Fitting an antibody to a HEAT repeat protein

A tryptophan offers its broad aromatic ring at one end of a largely helical binding site, which it shares with other hydrophobic side chains, histidines and charges of both signs. The site belongs to a HEAT repeat domain-containing protein from Methanoregulaceae, and the binder is an antibody Fv. All structures and binding effects described here are computed, and none has been tested experimentally.

The target sequence, possibly one domain of the protein, is: MNAGLDHPGEGSSYEQWRTASEMEKEGRSAVAVLIHNLHSDDKWDRIAAADALGNIGDRNTTGPLAKLMLDRDHDVRFATAVALGKLGGATAMQALEQASRDSNHYVRLAAEEALSRLKDGLES

The starting antibody is: VH: QVQLQQSGPGLVKPSGTLSLTCAVSGAVTEEDNQWSWVRQSPGRGLEWIGGISQGEGTGYSPSLKSRVTMSVDQPKNQFSLHLTSVTAADTAVYYCARNERRNEYWGQGTLVTVSS VL: DIQLTQSPSSLSVSVGDRVTITCRASQAIFFEIAWYQQKPGKAPKLLLYAPKRLQSGVPSRFSGSGSGTDFTLTISSLQPEDFATYYCQHDDEPNFFGGGTKVEIK

Co-folded model of the target and the binder:
Amino acid sequence: MNAGLDHPGEGSSYEQWRTASEMEKEGRSAVAVLIHNLHSDDKWDRIAAADALGNIGDRNTTGPLAKLMLDRDHDVRFATAVALGKLGGATAMQALEQASRDSNHYVRLAAEEALSRLKDGLES
Amino acid sequence: QVQLQQSGPGLVKPSGTLSLTCAVSGAVTEEDNQWSWVRQSPGRGLEWIGGISQGEGTGYSPSLKSRVTMSVDQPKNQFSLHLTSVTAADTAVYYCARNERRNEYWGQGTLVTVSS
Amino acid sequence: DIQLTQSPSSLSVSVGDRVTITCRASQAIFFEIAWYQQKPGKAPKLLLYAPKRLQSGVPSRFSGSGSGTDFTLTISSLQPEDFATYYCQHDDEPNFFGGGTKVEIK
């Protein structure tokens, strides 16, 4: 389940969120479009794409998502940390370790939570 | 147990400077901490004044930015507020708060009255 | 600057009632909403943040929901110790509080 991620409320970004959710249902066939949207000028596009990629679960997308941890907007970095936590793998864990030192308090919490879950999975 | 103790004058003359100090005691965590000042008046409710965090630095309320300064004295574990050019509108209960990862602590509150 | 409008401003309720308080933001907020409880003469106490996460030690009868511009605090079955004033907060830079909702005994 998406921890802390809900659809946005009113505004121009609602249509974009709805479109990304429809692409999520398309699964891996939508991955190329979603990776493109990680570079959108609109932060809500970047957030929606990160969320959708995390839910799709294609580990080939951890590289593009790890780069998104450098985003200027802490909302985008938060969504990215959550998505990386869903994907897992060595690249995701490395990016999350960096995010645990993020300047933003909530991004640090999301990263630490994701790392804890991933480390528990490896030890089981 | 972590406790925040506030100190400072409760009466300030108009056009003067409001100065408060918040001291932390107990077993504190120095990592990932944030300090803030919040005030509360009958007509205005809770109002964030500003804060200092390790990761994000210092931020001030836009409405108070020109009159407020804050500082941390690390050796003494003390957090201070200075608000200049006060008027009756600055009469309020002033609270300090400290956030340490998932724990949040508040001072007891200090009523500051701006009056001749 | 983001304005937070809470409703209702007050309500009279009985122990056991389900209480719902809303917070409306003037602009979309992704996750940086917190809820505080304050009793007379006491400092505010953090209940919820981000907006569904419970602060440690807060009973599970408190829950948060919402996204975008509309956020809700719910108390599933009000207890005697829950009579207080509740504030929402946009916990970002700059930081803003809602006007408060006073929950009183009927």
């Amino acid at each position: 389940m998406n921890a802390g991620l809900d659809h946005p409320g009113e505004g121009s970004s609602y249509e974009q969120w709805r479109t990304a959710s429809e692409m999520e249902k398309e699964g891996r066939s939508a991955v190329a479009v979603l990776i493109h949207n990680l570079h959108s000028d609109d932060k809500w596009d970047r957030i929606a794409a990160a969320d959708a990629l995390g839910n799709i679960g294609d580990r080939n997308t951890t590289g593009p998502l790890a780069k998104l941890m450098l985003d200027r907007d802490h909302d985008v970095r938060f969504a990215t940390a959550v998505a990386l936590g869903k994907l897992g793998g060595a690249t995701a864990m490395q990016a999350l370790e960096q995010a645990s030192r993020d300047s933003n308090h909530y991004v640090r919490l999301a990263a630490e939570e994701a790392l804890s879950r991933l480390k528990d999975g490896l030890e089981s | 147990q972590v406790q925040l103790q506030q100190s400072g004058p409760g009466l300030v003359k108009p056009s003067g400077t409001l100065s408060l100090t918040c001291a932390v005691s107990g077993a504190v965590t120095e990592e990932d901490n944030q300090w803030s000042w919040v005030r509360q008046s009958p007509g205005r409710g809770l109002e964030w004044i500003g804060g200092i965090s390790q990761g994000e630095g210092t931020g001030y309320s836009p409405s108070l930015k020109s009159r407020v300064t804050m500082s941390v004295d690390q050796p003494k574990n003390q957090f201070s507020l200075h608000l200049t050019s006060v008027t009756a509108a600055d009469t309020a209960v002033y609270y300090c708060a400290r956030n340490e990862r998932r724990n949040e602590y508040w001072g007891q509150g200090t009523l500051v009255t701006v009056s001749s | 600057d983001i304005q937070l409008t809470q409703s209702p401003s007050s309500l009279s309720v009985s122990v056991g009632d389900r209480v719902t308080i809303t917070c409306r933001a003037s602009q979309a907020i992704f996750f940086e909403i917190a809820w505080y409880q304050q009793k007379p003469g006491k400092a505010p106490k953090l209940l919820l943040y981000a907006p569904k996460r419970l602060q440690s030690g807060v009973p599970s009868r408190f829950s948060g929901s919402g996204s975008g511009t509309d956020f809700t605090l719910t108390i599933s079955s009000l207890q005697p110790e829950d009579f207080a004033t509740y504030y929402c907060q946009h916990d970002d830079e700059p930081n803003f509080f809602g006007g408060g909702t006073k929950v009183e005994i009927k």

Numbering runs sequentially along each chain. Antibody residues carry a VH or VL label, and unlabeled residues belong to the target. In the starting model, VL CDR-L1 lies against Trp44, Ile47, Asp75 and Phe78, while VH CDR-H3 reaches toward Leu109 and Glu112. Each mutant is built on the baseline, meaning the best design so far, and compared with it.

Of the two, the starting design and the VL K52S mutant, the better predicted binder is the mutant. VL Lys52, in CDR-L2, forms a salt bridge with Asp6 near the target's N-terminus, whereas serine makes no lasting contact. The contacts don't explain the gain, though an exposed ion pair can be worth little once the cost of immobilizing a lysine is paid. VL K52S joins the baseline.

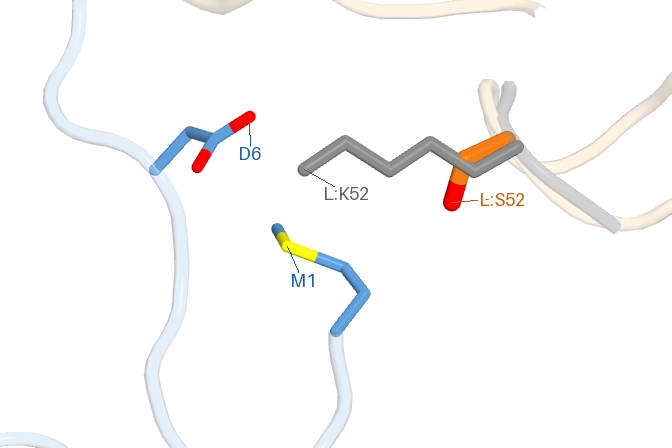
VL K52S near the target's Met1 and Asp6, with the old side chain in gray, the new one in orange and target residues in blue. These views use one predicted model apiece and draw its polar contacts as dashes; some don't hold up in repeat predictions, and the text doesn't count them.

Let's talk about VL R53Y, next door in CDR-L2. It is predicted to hurt binding. VL Arg53 forms a salt bridge with Glu113, which the tyrosine only grazes, and VL Glu32 also loses its packing against Tyr106. A neutral ring cannot replace a positive charge opposite a carboxylate, which probably accounts for the drop. The arginine stays.

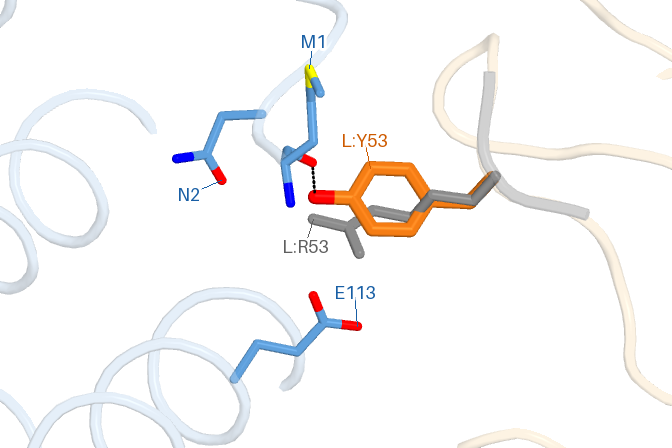
VL R53Y with the target's Met1, Asn2 and Glu113.

For VL S52I, predicted affinity goes down. Neither serine nor isoleucine holds a contact with the target, so the interface offers no direct explanation. Since serine outperforms both lysine and isoleucine, this spot may simply suit a small polar residue. VL Ser52 is retained.

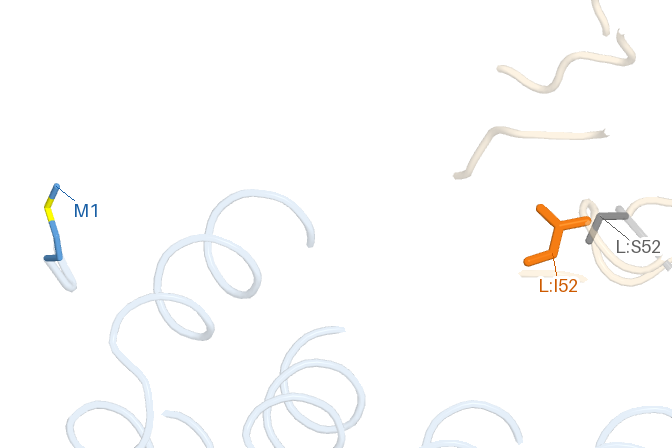
VL S52I beside the target's Met1.

Relative to the baseline, combining VH Q34S, N99W and R102L makes the modeled interaction stronger. In CDR-H1, VH Gln34 hydrogen-bonds to His105 and rests against it, while serine only brushes it. In CDR-H3, VH Asn99 has no stable partner, but tryptophan takes over the hydrogen bond to His105 and lies against both His105 and Leu109. VH Arg102 gives up a salt bridge with Glu113, and its leucine replacement nestles among Arg108, Leu109 and Glu112.

Nearby, VH Asp32 trades its salt bridge with Arg108 for a backbone hydrogen bond, and VH Glu56 trades a hydrogen bond to Asn104 for a salt bridge with Arg77. Covering Leu109 with hydrophobic side chains is a plausible source of the gain, but no single substitution can be credited. All three are carried forward.

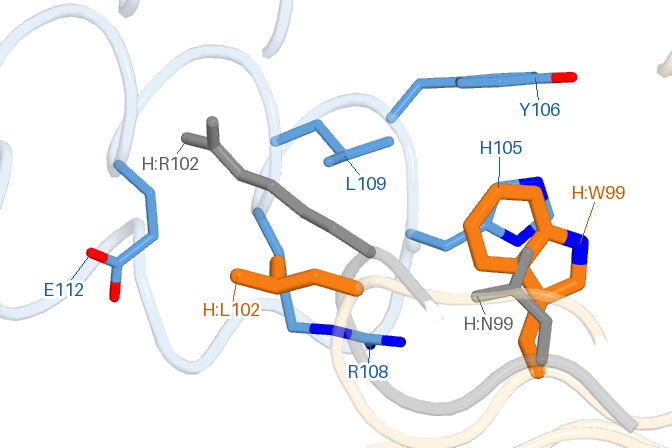
VH R102L and N99W with the target's His105, Tyr106, Arg108, Leu109 and Glu112, the old binder overlaid on the new pose.

Following VH R101Q, the target is expected to be bound far worse than by the baseline. VH Arg101, in CDR-H3, forms a salt bridge with Glu112 and hydrogen-bonds to the backbone of Ser100, while its own backbone bonds to Arg108. Glutamine keeps none of this, and VL Asp91 loses a hydrogen bond to His105. Arginine's reach and charge seem to anchor the loop, despite the like charge of Arg108 nearby. The substitution is dropped.

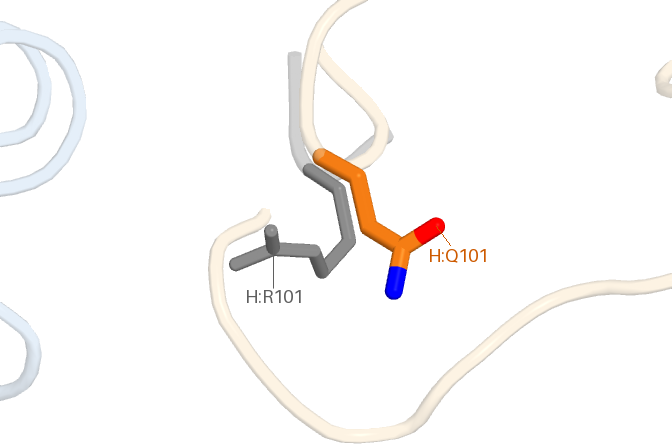
VH R101Q with the old binder overlaid on the new pose, where no target residue is close enough to be drawn.

Between the baseline and a mutant carrying VH D32W, E56Y and R101N, the baseline is the better predicted binder by a wide margin. The mutant cannot be placed reliably on the target, so its contacts are unknown. In the baseline, VH Asp32 sits against the target's Arg101 and Arg108, VH Glu56 in CDR-H2 pairs with Arg77, and VH Arg101 pairs with Glu112. Removing these complementary charges together is a likely cause, although the blame cannot be divided. None of the substitutions is kept.

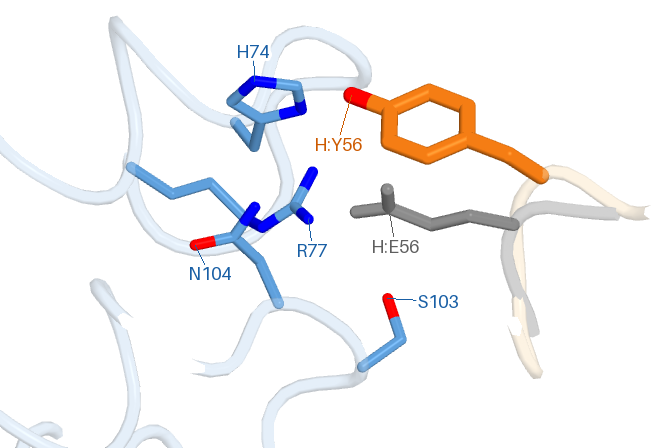
VH E56Y with the target's His74, Arg77, Ser103 and Asn104, the mutant overlaid on the earlier design's pose.

Now consider VL A28Y, in CDR-L1, which hurts predicted binding. VL Ala28 only skims Gly11, whereas tyrosine presses against Pro8, Ser13 and Trp44. The added contact doesn't explain the loss. One possibility is that accommodating a large ring beside the target's N-terminal stretch costs more than it returns. Alanine remains.

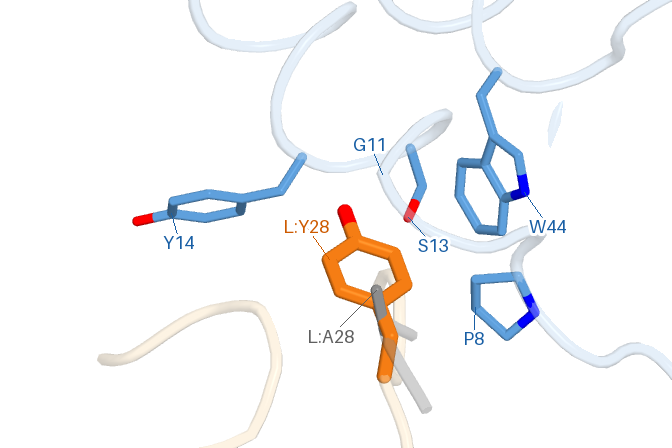
VL A28Y among the target's Pro8, Gly11, Ser13, Tyr14 and Trp44.

With VH L102P, computed affinity falls sharply. VH Leu102 fits against Arg108, Leu109 and Glu112, and proline maintains no contact at all. VH Asp32 and VH Glu56 also revert to their earlier interactions with Arg108 and Asn104. Proline is short and restricts the backbone, so it probably both uncovers the patch and reshapes CDR-H3. The baseline keeps its leucine.

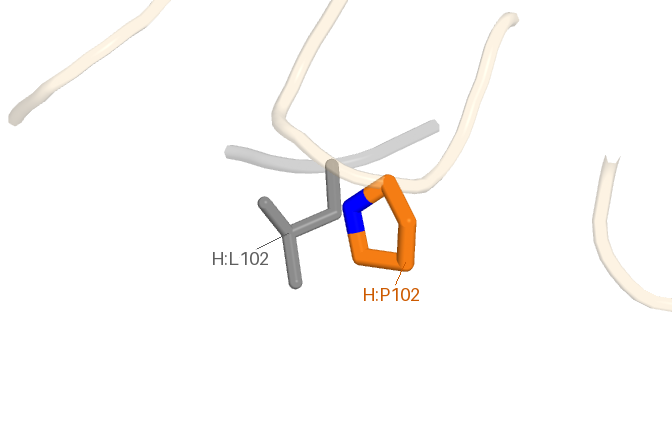
VH L102P with the old binder overlaid on the new pose and no target residue near enough to show.

Compared with the baseline, VH R101I and L102I together with VL D92S make the predicted interaction much weaker. VH Ile101 loses all of the arginine's contacts, and VH Ile102 reaches Leu109 but no longer Arg108 or Glu112. In CDR-L3, VL Asp92 hydrogen-bonds to His74 while sitting close to the like-charged Asp75, and serine hardly reaches the histidine. Given the glutamine result, losing VH Arg101 could be enough, so the other two substitutions cannot be judged separately. All three are discarded.

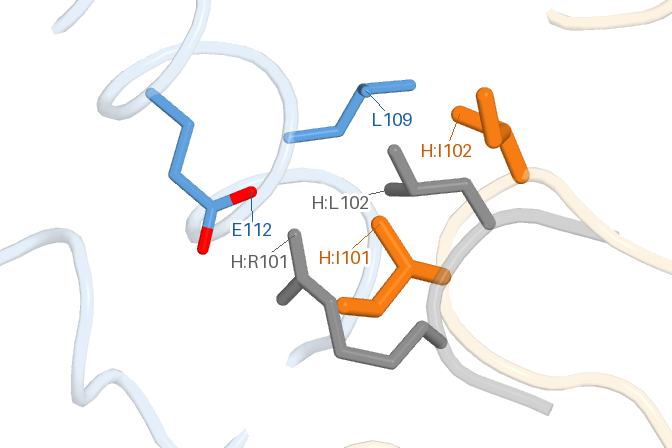
VH R101I and L102I with the target's Leu109 and Glu112, the old binder overlaid on the new pose.

After VL A50G, the target is predicted to be bound about as well as before. The methyl group of VL Ala50, in CDR-L2, rests on Phe78, which glycine scarcely contacts. Meanwhile VL Phe31 shifts from Asp75 and Tyr106 toward Ile47 and Ala79. Either the methyl contributes little or the rearrangement makes up for it. With nothing gained, alanine stays.

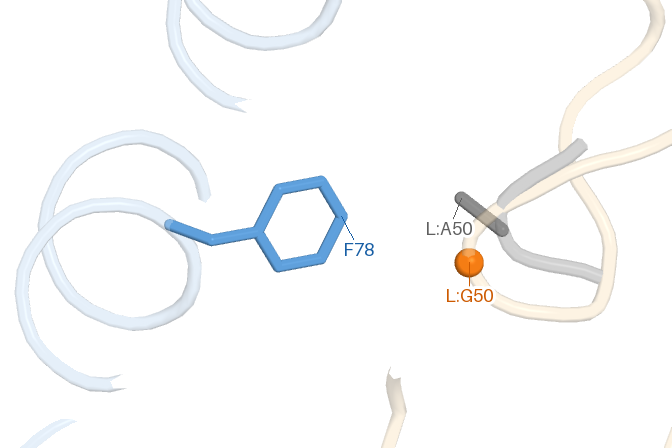
VL A50G next to the target's Phe78.

Set a mutant with VL F30L, Y49T and A50L against the baseline, and the baseline is by far the better modeled binder. VL Phe30, in CDR-L1, spans Trp17, Trp44, Ile47, Asp75 and Ala79, while leucine retains only Trp44 and Ile47. The framework residue VL Tyr49 covers Tyr106 and Leu109, but threonine reaches only Tyr106. VL Leu50, despite its size, makes less contact with Phe78 than alanine does. VL Arg53 picks up contact with Leu109, evidently without rescuing the mutant. Packing thins at every substituted position, but which loss matters is unresolved, and the baseline stands.

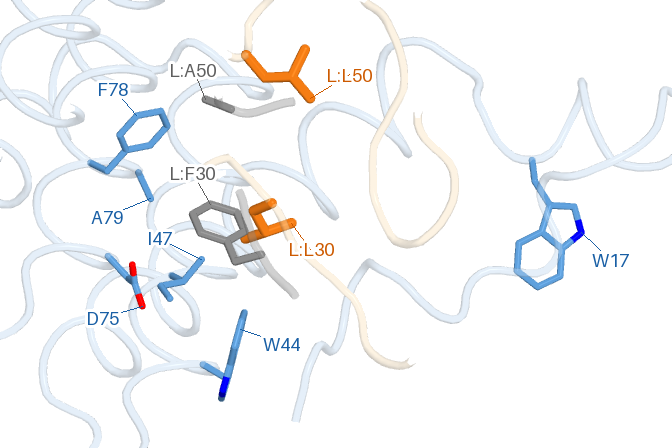
VL F30L and A50L with the target's Trp17, Trp44, Ile47, Asp75, Phe78 and Ala79.

Take VL E32S, in CDR-L1. It helps binding, according to the prediction. VL Glu32 hydrogen-bonds to His74 but holds its negative charge close to Asp75. Serine has no persistent contact in this model, and VL Phe31 gains contact with His74. Relief of the charge repulsion appears to outweigh the lost hydrogen bond. VL E32S enters the baseline.

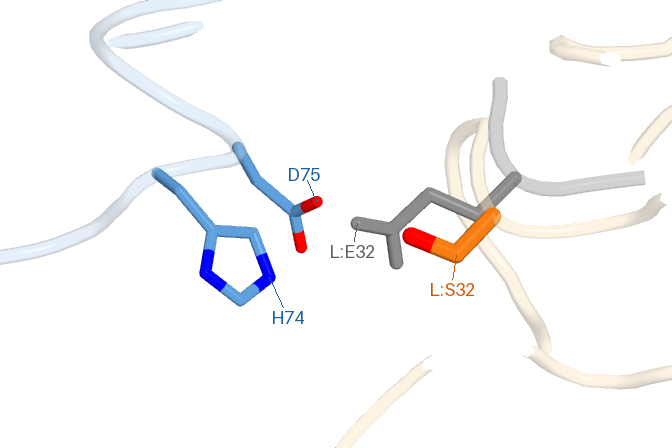
VL E32S beside the target's His74 and Asp75.

For VH E31T combined with VL F30Y and R53L, estimated affinity drops. VH Glu31, in CDR-H1, only grazes the target's Arg101, and threonine lets go of it. VL Tyr30 keeps most of the phenylalanine's contacts, exchanging Leu5 for Phe78. VL Leu53 loses the arginine's salt bridge with Glu113 and its packing against Phe78. Elsewhere, VH Asp32 parts from the target's Arg101, and VH Trp99 from Tyr106. The result agrees with the earlier cost of replacing VL Arg53, though it doesn't isolate that effect. The set is left behind.

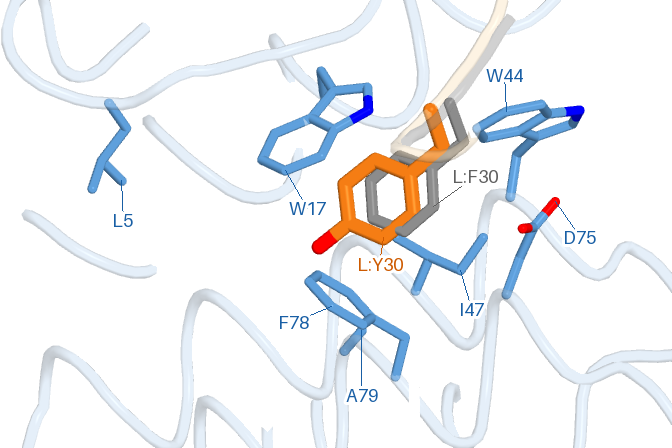
VL F30Y with the target's Leu5, Trp17, Trp44, Ile47, Asp75, Phe78 and Ala79.

Relative to the baseline, VL S32R makes the predicted interaction far weaker. Where serine has no fixed partner, arginine lies against Asp75 and forms a salt bridge with it. However, VL Phe30 loses contact with Asp75 and Ala79, and VH Asp32 loses its salt bridge with the target's Arg101. The long side chain may crowd its neighbors, costing more than the complementary charge earns. Serine is kept.

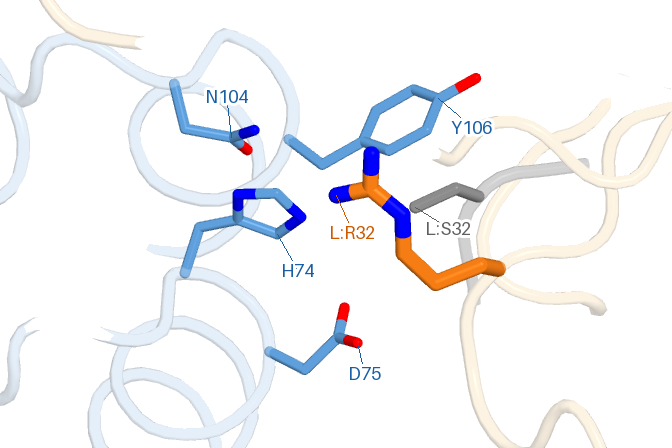
VL S32R with the target's His74, Asp75, Asn104 and Tyr106.

Following VL S32N, the target is expected to be bound about as well as by the baseline. Asparagine adds a hydrogen bond to Asp75 that serine lacks in the baseline model, with no clear benefit. Taken with glutamate and arginine, this suggests that being compact and neutral matters more here than any particular bond. The baseline is unchanged.

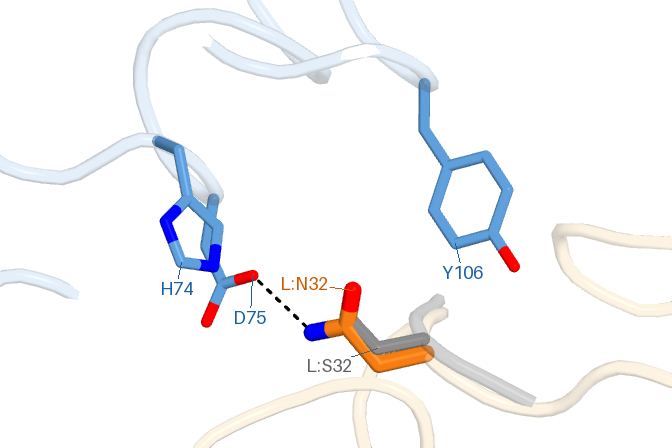
VL S32N with the target's His74, Asp75 and Tyr106.

Of the baseline and the VL F30A mutant, the mutant is the far better predicted binder. Alanine keeps contact with Trp44 and Asp75 while giving up Leu5, Trp17, Ile47 and Ala79. VL Phe31 leaves His74 and Tyr106 to take over Ile47 and Ala79, and VL Ala28 settles against Trp44. Removing the ring may let CDR-L1 seat more comfortably. That is only an inference, since a similar shift of VL Phe31 brings no gain with VL A50G. VL F30A is adopted.

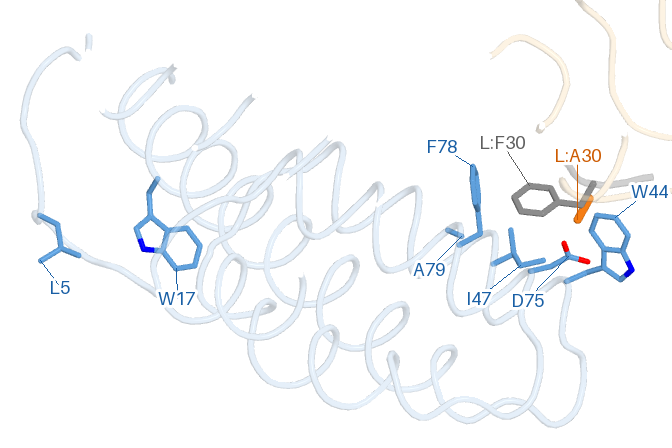
VL F30A with the target's Leu5, Trp17, Trp44, Ile47, Asp75, Phe78 and Ala79.

This mutant is the best design overall, with a confidently modeled interface and far better predicted binding than the start. It carries VH Q34S, N99W and R102L, plus VL F30A, E32S and K52S.

Its sequence is: VH: QVQLQQSGPGLVKPSGTLSLTCAVSGAVTEEDNSWSWVRQSPGRGLEWIGGISQGEGTGYSPSLKSRVTMSVDQPKNQFSLHLTSVTAADTAVYYCARWERLNEYWGQGTLVTVSS VL: DIQLTQSPSSLSVSVGDRVTITCRASQAIAFSIAWYQQKPGKAPKLLLYAPSRLQSGVPSRFSGSGSGTDFTLTISSLQPEDFATYYCQHDDEPNFFGGGTKVEIK

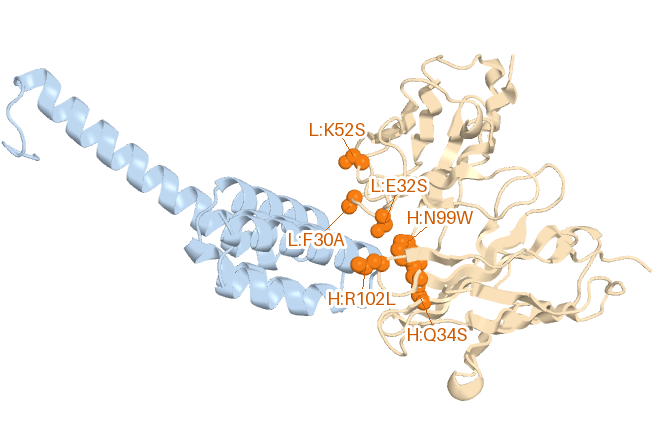
The whole final complex, with the target in pale blue, the binder in pale orange and side chains that differ from the start as orange spheres.

On the VH side, the predictions favor arginine at VH 101 to pair with Glu112, flanked by tryptophan at VH 99 and leucine at VH 102 to cover His105, Tyr106 and Leu109. VH Asp32 and VH Glu56 face the target's arginines, although neither is tested alone.

On the VL side, they favor arginine at VL 53 opposite Glu113, alanines at VL 28 and 30 beside Trp44, a small polar residue at VL 52, and a compact neutral one at VL 32, where the final serine hydrogen-bonds to His74 and Asp75. VL Phe31 covers Ile47, Phe78 and Ala79, VL Tyr49 covers Tyr106 and Leu109, and VL Asp91 and VL Asp92 hydrogen-bond to the site's histidines, though their individual contributions are unknown.

The predictions argue against replacing VH Arg101 or VL Arg53, putting proline at VH 102, placing glutamate or arginine at VL 32, and using bulky rings at VL 28 or 30. Around Trp44 and Asp75, they favor leaving room over adding contacts.